Nanobody variants against SecA

The target is preprotein translocase subunit SecA from Bacillales.

Target sequence, possibly a single domain: MFAVHFMEKNMVILTQVLRDIPSIDDDLKIKGRKGKVINVQETEENGIQVQVEFEKVVDKSKTSVKDLGKKKRK

Starting nanobody, numbered sequentially along the chain: QVQLQESGGGLVQAGGSLRLSCAASGRTISGFNMGWYRQAPGKEREFVATIDTDGDTNYADSVKGRFTISRDNAKNTVYLQMNSLKPEDTAVYYCAASDNDILFRSGRLESLWQYWGQGTQVTVSS

Co-folded model of the target and the binder:
Amino acid sequence: MFAVHFMEKNMVILTQVLRDIPSIDDDLKIKGRKGKVINVQETEENGIQVQVEFEKVVDKSKTSVKDLGKKKRK
Amino acid sequence: QVQLQESGGGLVQAGGSLRLSCAASGRTISGFNMGWYRQAPGKEREFVATIDTDGDTNYADSVKGRFTISRDNAKNTVYLQMNSLKPEDTAVYYCAASDNDILFRSGRLESLWQYWGQGTQVTVSS
Repeated sequence: MFAVHFMEKNMVILTQVLRDIPSIDDDLKIKGRKGKVINVQETEENGIQVQVEFEKVVDKSKTSVKDLGKKKRK
Repeated sequence: QVQLQESGGGLVQAGGSLRLSCAASGRTISGFNMGWYRQAPGKEREFVATIDTDGDTNYADSVKGRFTISRDNAKNTVYLQMNSLKPEDTAVYYCAASDNDILFRSGRLESLWQYWGQGTQVTVSS
């Protein structure tokens, strides 16, 4: 079992106890945000730091397409 | 705890269709990410499809356009509609569930799935 710390830049956003270690280029979703593993680093005492780069928000007009996805949420 | 039971497997001719069901008991699935995996004899278990709590879906490339995952939270059931079946789709199909805040979209890190069904056999003859 490893303490896996998922990080955005230098901030831990989620910690999980996992049997498996993530790999670079894994695609994931954390709390509704899509991202990709860009770095994995072991720390002492079975700690793993996983750097995640989240998808950029596509440039969106503040006056357009605001709610199409909301109707599909459950 | 959650128990998962798959059904709907069987023997089908190539080009045919089947719908698998995964009935959950113990807890409602509305807060769970759900997934389907399959394992052919002598092969590693492979990702087939996921559906998250928001209804967002993802599929393995080998099944895109042919398989559809869906959920019915009122019936506490997840489905896999399999169309245009091929002999290579022959496998035991497993349902999985997790209420974690994290989902690996390609189905990697199978240890994140907290509950697994017993599997249902699907056999596609040519």

All structures and binding effects described here are computed predictions, not measurements.

1. After D52R and F104Y, the binder is predicted to bind more loosely than the starting design, which remains the baseline. In the baseline, D52 in CDR2 forms a salt bridge with target K29, and F104 in CDR3 lies against target F6, P22, D26 and L28. The variant has no reliable modelled pose. Arginine may repel the lysine, and the tyrosine hydroxyl may fit poorly in a largely nonpolar site, but the two effects cannot be separated.

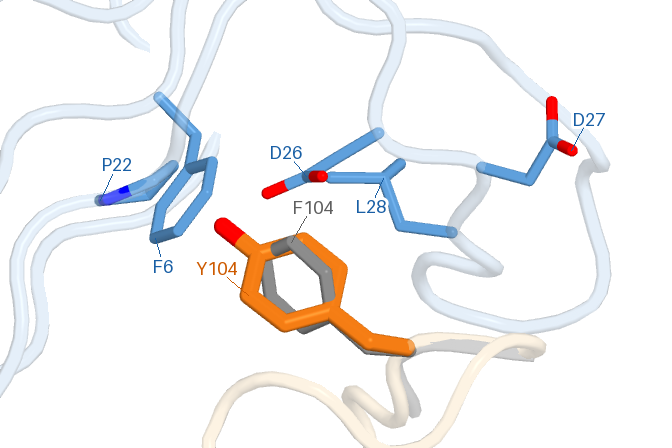
F104Y beside target F6, P22, D26, D27 and L28, with the old side chain gray, the new one orange and target residues blue. Only one of the repeated predictions is pictured each time, with dashes for its possible hydrogen bonds; the discussion ignores those that don't recur across predictions.

2. F32Y has essentially no effect on predicted binding. Neither ring makes a lasting contact with the target from this CDR1 position, so the added hydroxyl probably has nothing to engage or disturb. The baseline keeps F32.

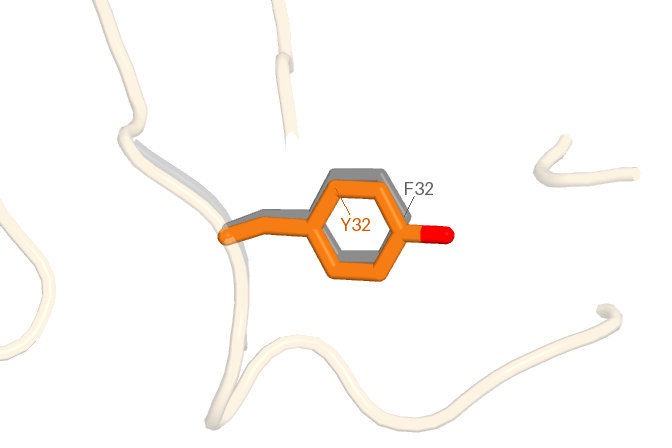
F32Y, with no target residue close enough to be drawn.

3. When L112Y is modelled, the complex with the target is destabilized. L112 in CDR3 rests against target L18, a simple pairing of aliphatic side chains. With tyrosine the binder cannot be placed with confidence, so its contacts are unknown, though the larger, more polar ring may suit this spot poorly. L112 stays.

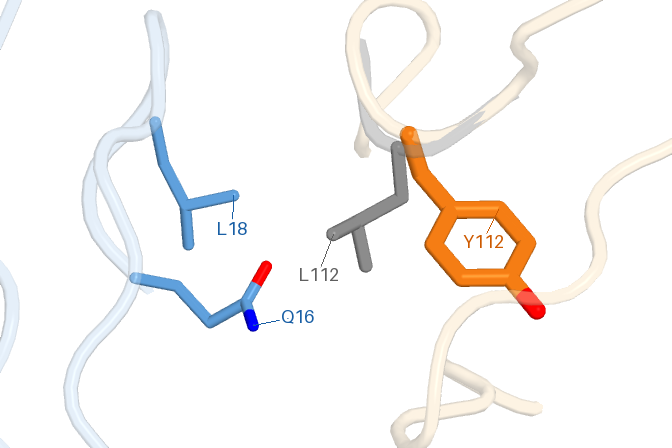
L112Y beside target Q16 and L18.

4. The combined D54L and S106I change seems to hurt predicted binding. In the baseline, D54 in CDR2 only grazes target K29, as S106 in CDR3 does target D27. The variant yields no dependable pose. Both replacements put a hydrophobic group near a charged target residue, which may be unfavorable, but such faint contacts do not settle the cause. Neither is kept.

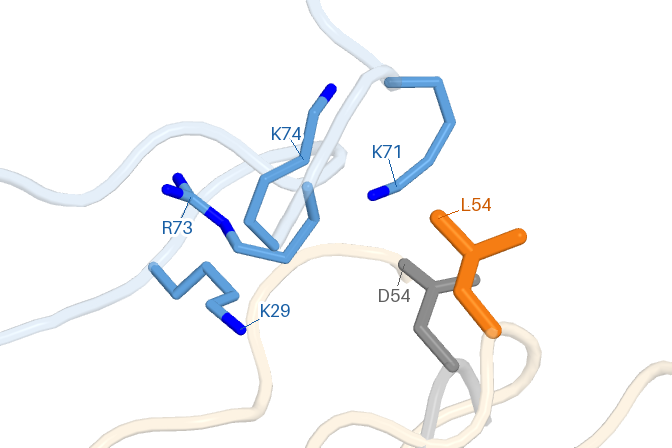
D54L with target K29, K71, R73 and K74.

5. After R105L, the binder is expected to bind tighter. R105 in CDR3 makes a backbone hydrogen bond with target D27 and lies along target D27, L28 and K34, which brings its positive charge close to that of the lysine. Leucine preserves the backbone bond and the packing against D27 and L28. The gain plausibly comes from removing the repulsion while still covering the target strand. This variant becomes the baseline.

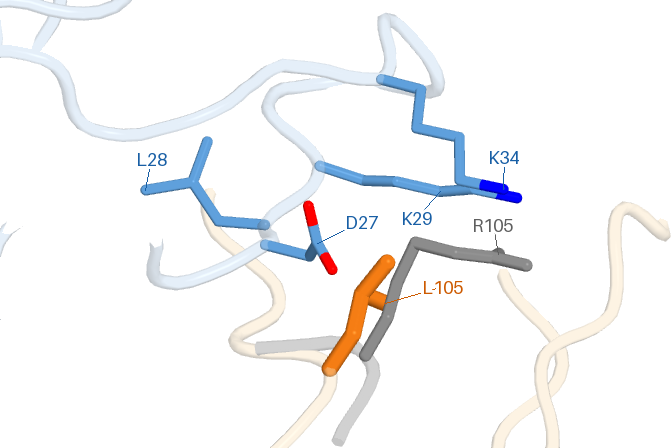
R105L beside target D27, L28, K29 and K34.

6. M34V and N100L together greatly improve predicted binding. Position 34 in CDR1 has no stable target contact with either side chain. N100 in CDR3 hydrogen bonds to target Q16, whereas leucine only brushes it. Binder D101 also loses its packing against target L14, and binder I102 its packing against target Q16. These contacts do not explain the gain. An effect on the binder's own loop shape is possible, and neither replacement can be credited alone. Both enter the baseline.

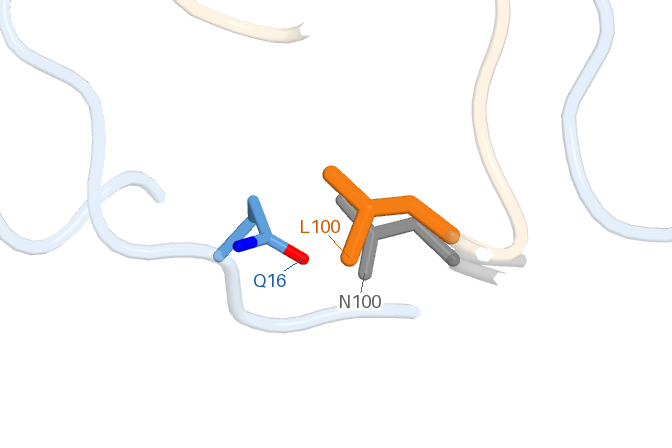
N100L beside target Q16.

7. When L100D is modelled, the complex is strongly destabilized. Aspartate, like leucine, makes only glancing contact with target Q16, and binder I102 even regains its packing on that residue, so the contacts leave the loss unexplained. A charge here may be costly to shield from water, or may unsettle the loop between binder D99 and D101. Position 100 evidently matters to the prediction, and L100 stays.

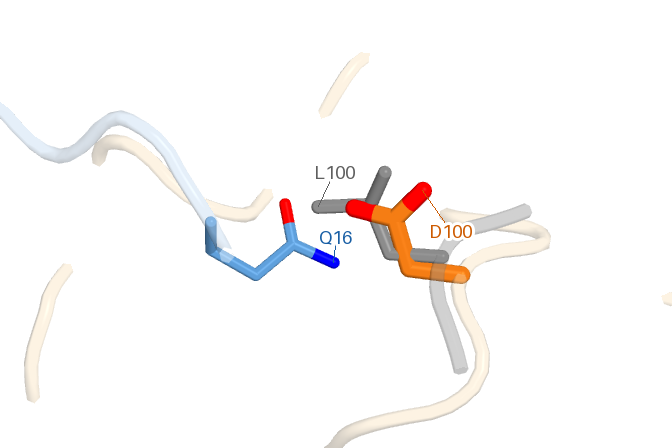
L100D beside target Q16.

8. The combined D54R and I102F change seems to hurt predicted binding badly. In this baseline D54 forms a salt bridge with target K29, and I102 in CDR3 sits among target F6, L14 and I30. No trustworthy pose emerges for the variant. Reversing the charge could turn attraction into repulsion, while a phenyl ring could crowd the hydrophobic patch. Either might be responsible, and both are dropped.

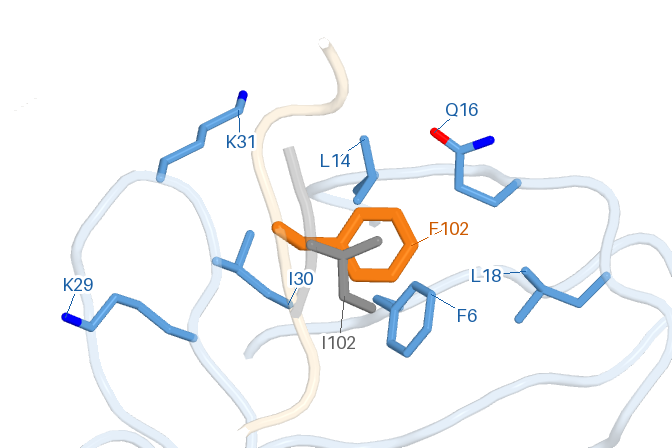
I102F among target F6, L14, Q16, L18, K29, I30 and K31.

9. After D52K and L109M, the binder is predicted to bind far more loosely. The baseline pairs D52 with target K29 and sets L109 of CDR3 against target D20 and P22. The variant's placement is too uncertain to read contacts from. A lysine facing a lysine is a reasonable suspect, as with the arginine in variant 1, but methionine may contribute too. The baseline is unchanged.

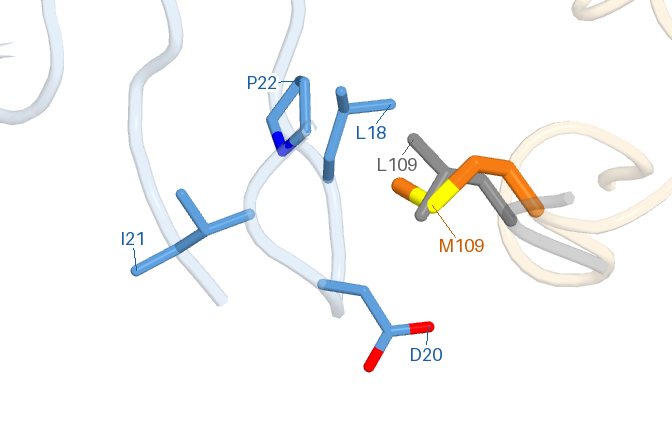
L109M beside target L18, D20, I21 and P22.

10. D99N with L109F improves predicted binding. Position 99 in CDR3 makes no persistent target contact before or after. F109 keeps the leucine's contacts with target D20 and P22 and also reaches target L18 and I21, while binder S111 loses its packing against target R19. Broader coverage by the aromatic ring is a plausible explanation, although removing the charge at 99 could help indirectly. Both replacements join the baseline.

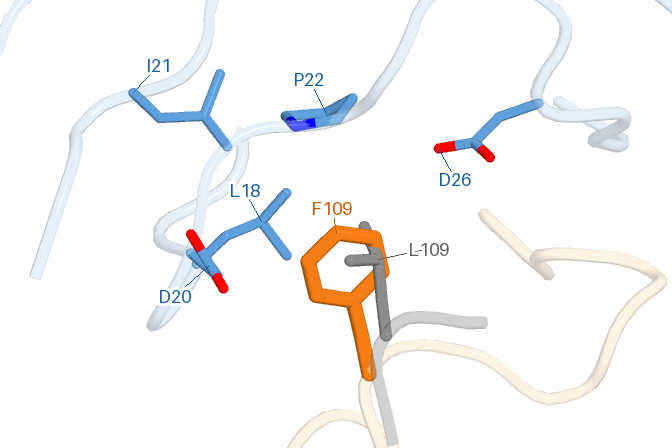
L109F beside target L18, D20, I21, P22 and D26.

11. When L103H is modelled, the complex is destabilized. The backbone hydrogen bond from this CDR3 position to target K29 survives, but other contacts shift. Binder R108 loses its hydrogen bond to the backbone of target I21, binder F109 trades target L18 for D26, and binder D101 picks up target L14. This suggests that the leucine side chain helps set the shape of the loop. L103 is retained.

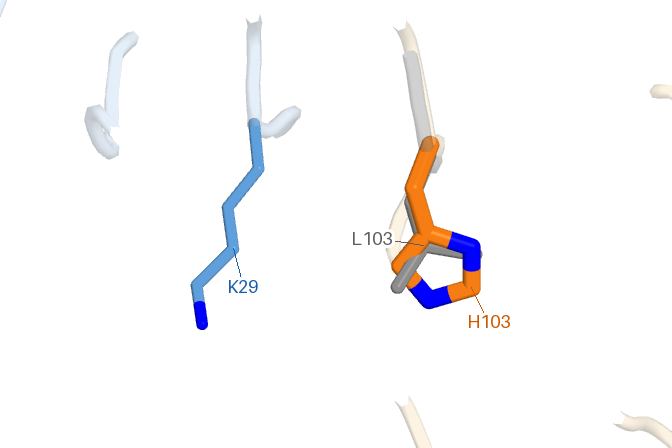
L103H beside target K29.

12. The L105I change seems to hurt computed binding. Both isomers hold the backbone bond with target D27 and lie against target D27 and L28, but leucine in this baseline also reaches target K34, which isoleucine does not. Binder S111 regains contact with target R19, evidently without making up the difference. Branching next to the backbone may cover this surface less well, and the baseline keeps L105.

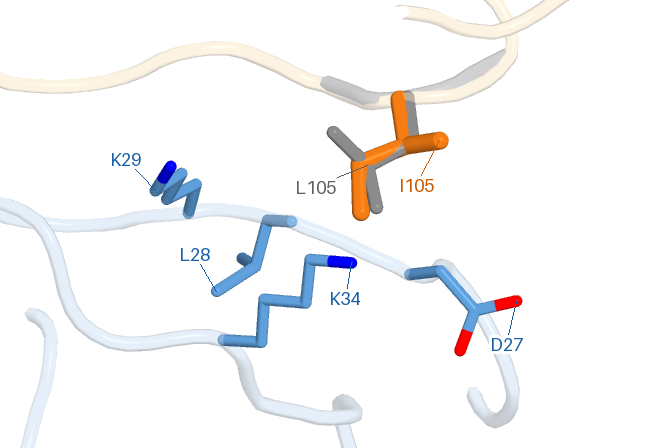
L105I beside target D27, L28, K29 and K34.

13. After I102Y, the binder is expected to bind much more loosely. I102 in this baseline nestles among target F6, L14, Q16 and I30, while the tyrosine variant has no convincing pose. Because this replacement comes alone, the loss belongs to position 102. The site probably cannot accommodate a bulky ring, which would also fit the result with phenylalanine in variant 8. I102 stays.

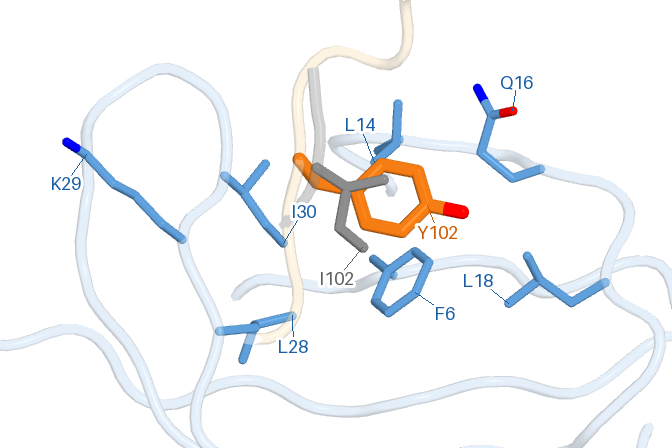
I102Y among target F6, L14, Q16, L18, L28, K29 and I30.

14. L103A with S106H greatly weakens predicted binding. Alanine maintains the backbone bond with target K29, and histidine hydrogen bonds to and leans on target D27, which serine hardly reached. However, binder R108 loses its hydrogen bonds to target S23 and the backbone of target I21. A new local contact may thus be outweighed by disturbance further along the loop, though either replacement could be the cause. Neither is carried forward.

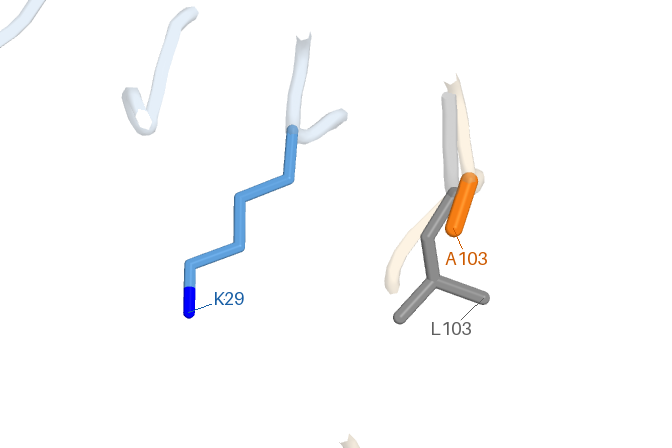
L103A beside target K29.

15. When D101Y and R108S are modelled together in CDR3, the complex is destabilized. Tyrosine keeps the aspartate's backbone bond and packing with target K31 and adds target L14, and binder D52 gains packing against target K29. Serine, in contrast, gives up the arginine's salt bridge with target D26 and its hydrogen bonds to target S23 and the I21 backbone. That loss is the likelier cause, although neither replacement is tested alone. The baseline keeps D101 and R108.

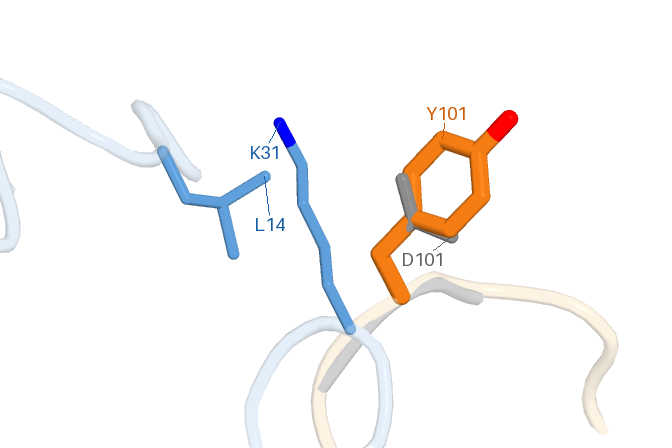
D101Y beside target L14 and K31.

16. The D54Q change seems to do next to nothing to predicted binding. The salt bridge with target K29 gives way to light contact with target K29 and G32. That bridge appears dispensable, perhaps because binder D52 and D56 already pair with the same lysine. The baseline keeps D54.

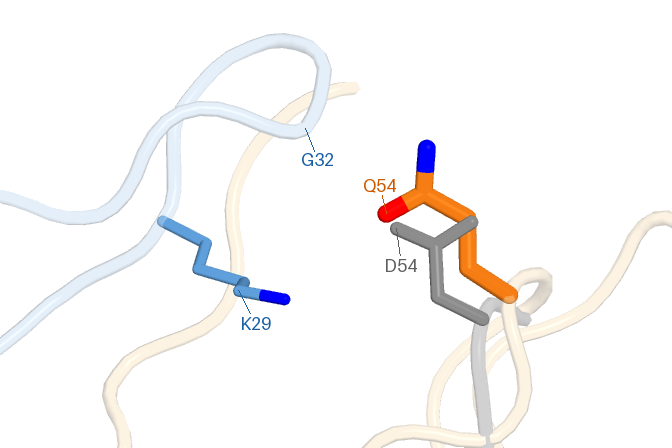
D54Q beside target K29 and G32.

17. After I102V, the binder is predicted to bind more loosely. Valine, one carbon smaller, still meets target L14 and I30 but no longer reaches target F6 or Q16. Elsewhere, binder F109 loses target L18, while binder D101 and S111 gain target L14 and R19 respectively. Valine probably underfills a site that tyrosine overfills, so I102 remains.

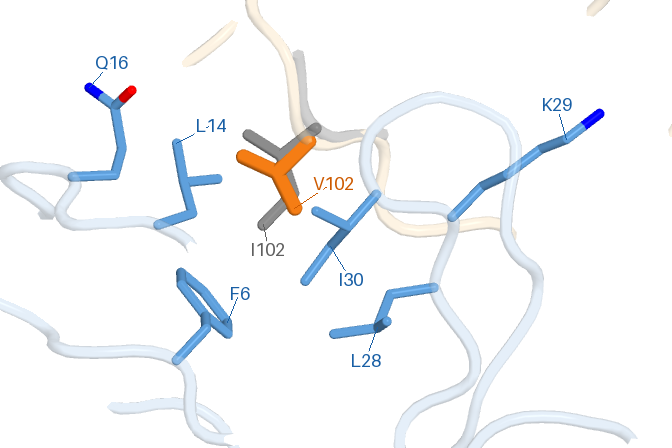
I102V among target F6, L14, Q16, L28, K29 and I30.

18. L103V sharply weakens predicted binding. The backbone bond with target K29 persists, and binder R108 again loses its hydrogen bond to the backbone of target I21, as in the variants with histidine or alanine here. That alone hardly explains so large a drop. Since valine is also hydrophobic, the length and shape of leucine may be what supports the loop. L103 stays.

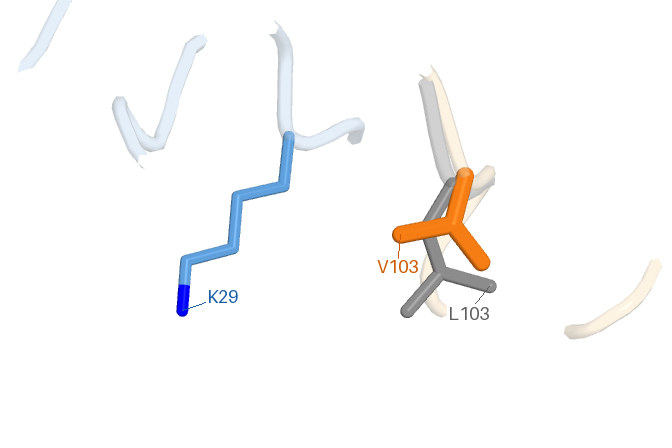
L103V beside target K29.

The best design overall is variant 10, which carries M34V, D99N, N100L, R105L and L109F. It is predicted to bind far better than the starting nanobody, and its interface is modelled with confidence.

Final sequence: QVQLQESGGGLVQAGGSLRLSCAASGRTISGFNVGWYRQAPGKEREFVATIDTDGDTNYADSVKGRFTISRDNAKNTVYLQMNSLKPEDTAVYYCAASNLDILFLSGRFESLWQYWGQGTQVTVSS

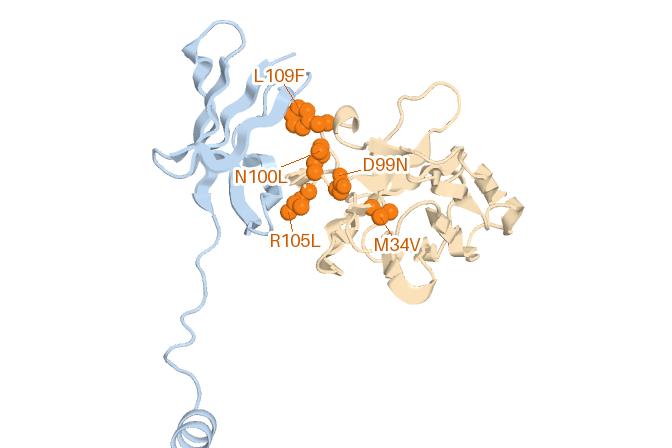
The final complex, with the target pale blue, the binder pale orange and the side chains that differ from the start as orange spheres.

The predictions favor a binder whose CDR3 pairs with a target strand, the backbone at 101, 103 and 105 bonding to target K31, K29 and D27. Side chain shape matters along this stretch. Isoleucine at 102 suits the patch around target F6, L14 and I30 better than valine or tyrosine. Leucine is preferred at 103, apparently to support the loop, and at 105, where it avoids a like charge beside target K34. Binder F104 covers target F6, P22, D26 and L28, though it is never varied alone.

Along target L18 to D26, the favored design uses R108 for hydrogen bonds and a salt bridge, an aromatic ring at 109 and leucine at 112. In CDR2, D52, D54 and D56 surround target K29, and neutral glutamine is tolerated at 54. Leucine at 100 is strongly favored over aspartate despite little direct contact, while the separate contributions of V34 and N99 are unknown.

The predictions argue against tyrosine at binder positions 102 and 112, valine at 102, histidine or valine at 103, arginine or isoleucine at 105, and aspartate at 100. Paired replacements also warn, less conclusively, against positive charges facing target K29 and against giving up the arginine at binder position 108.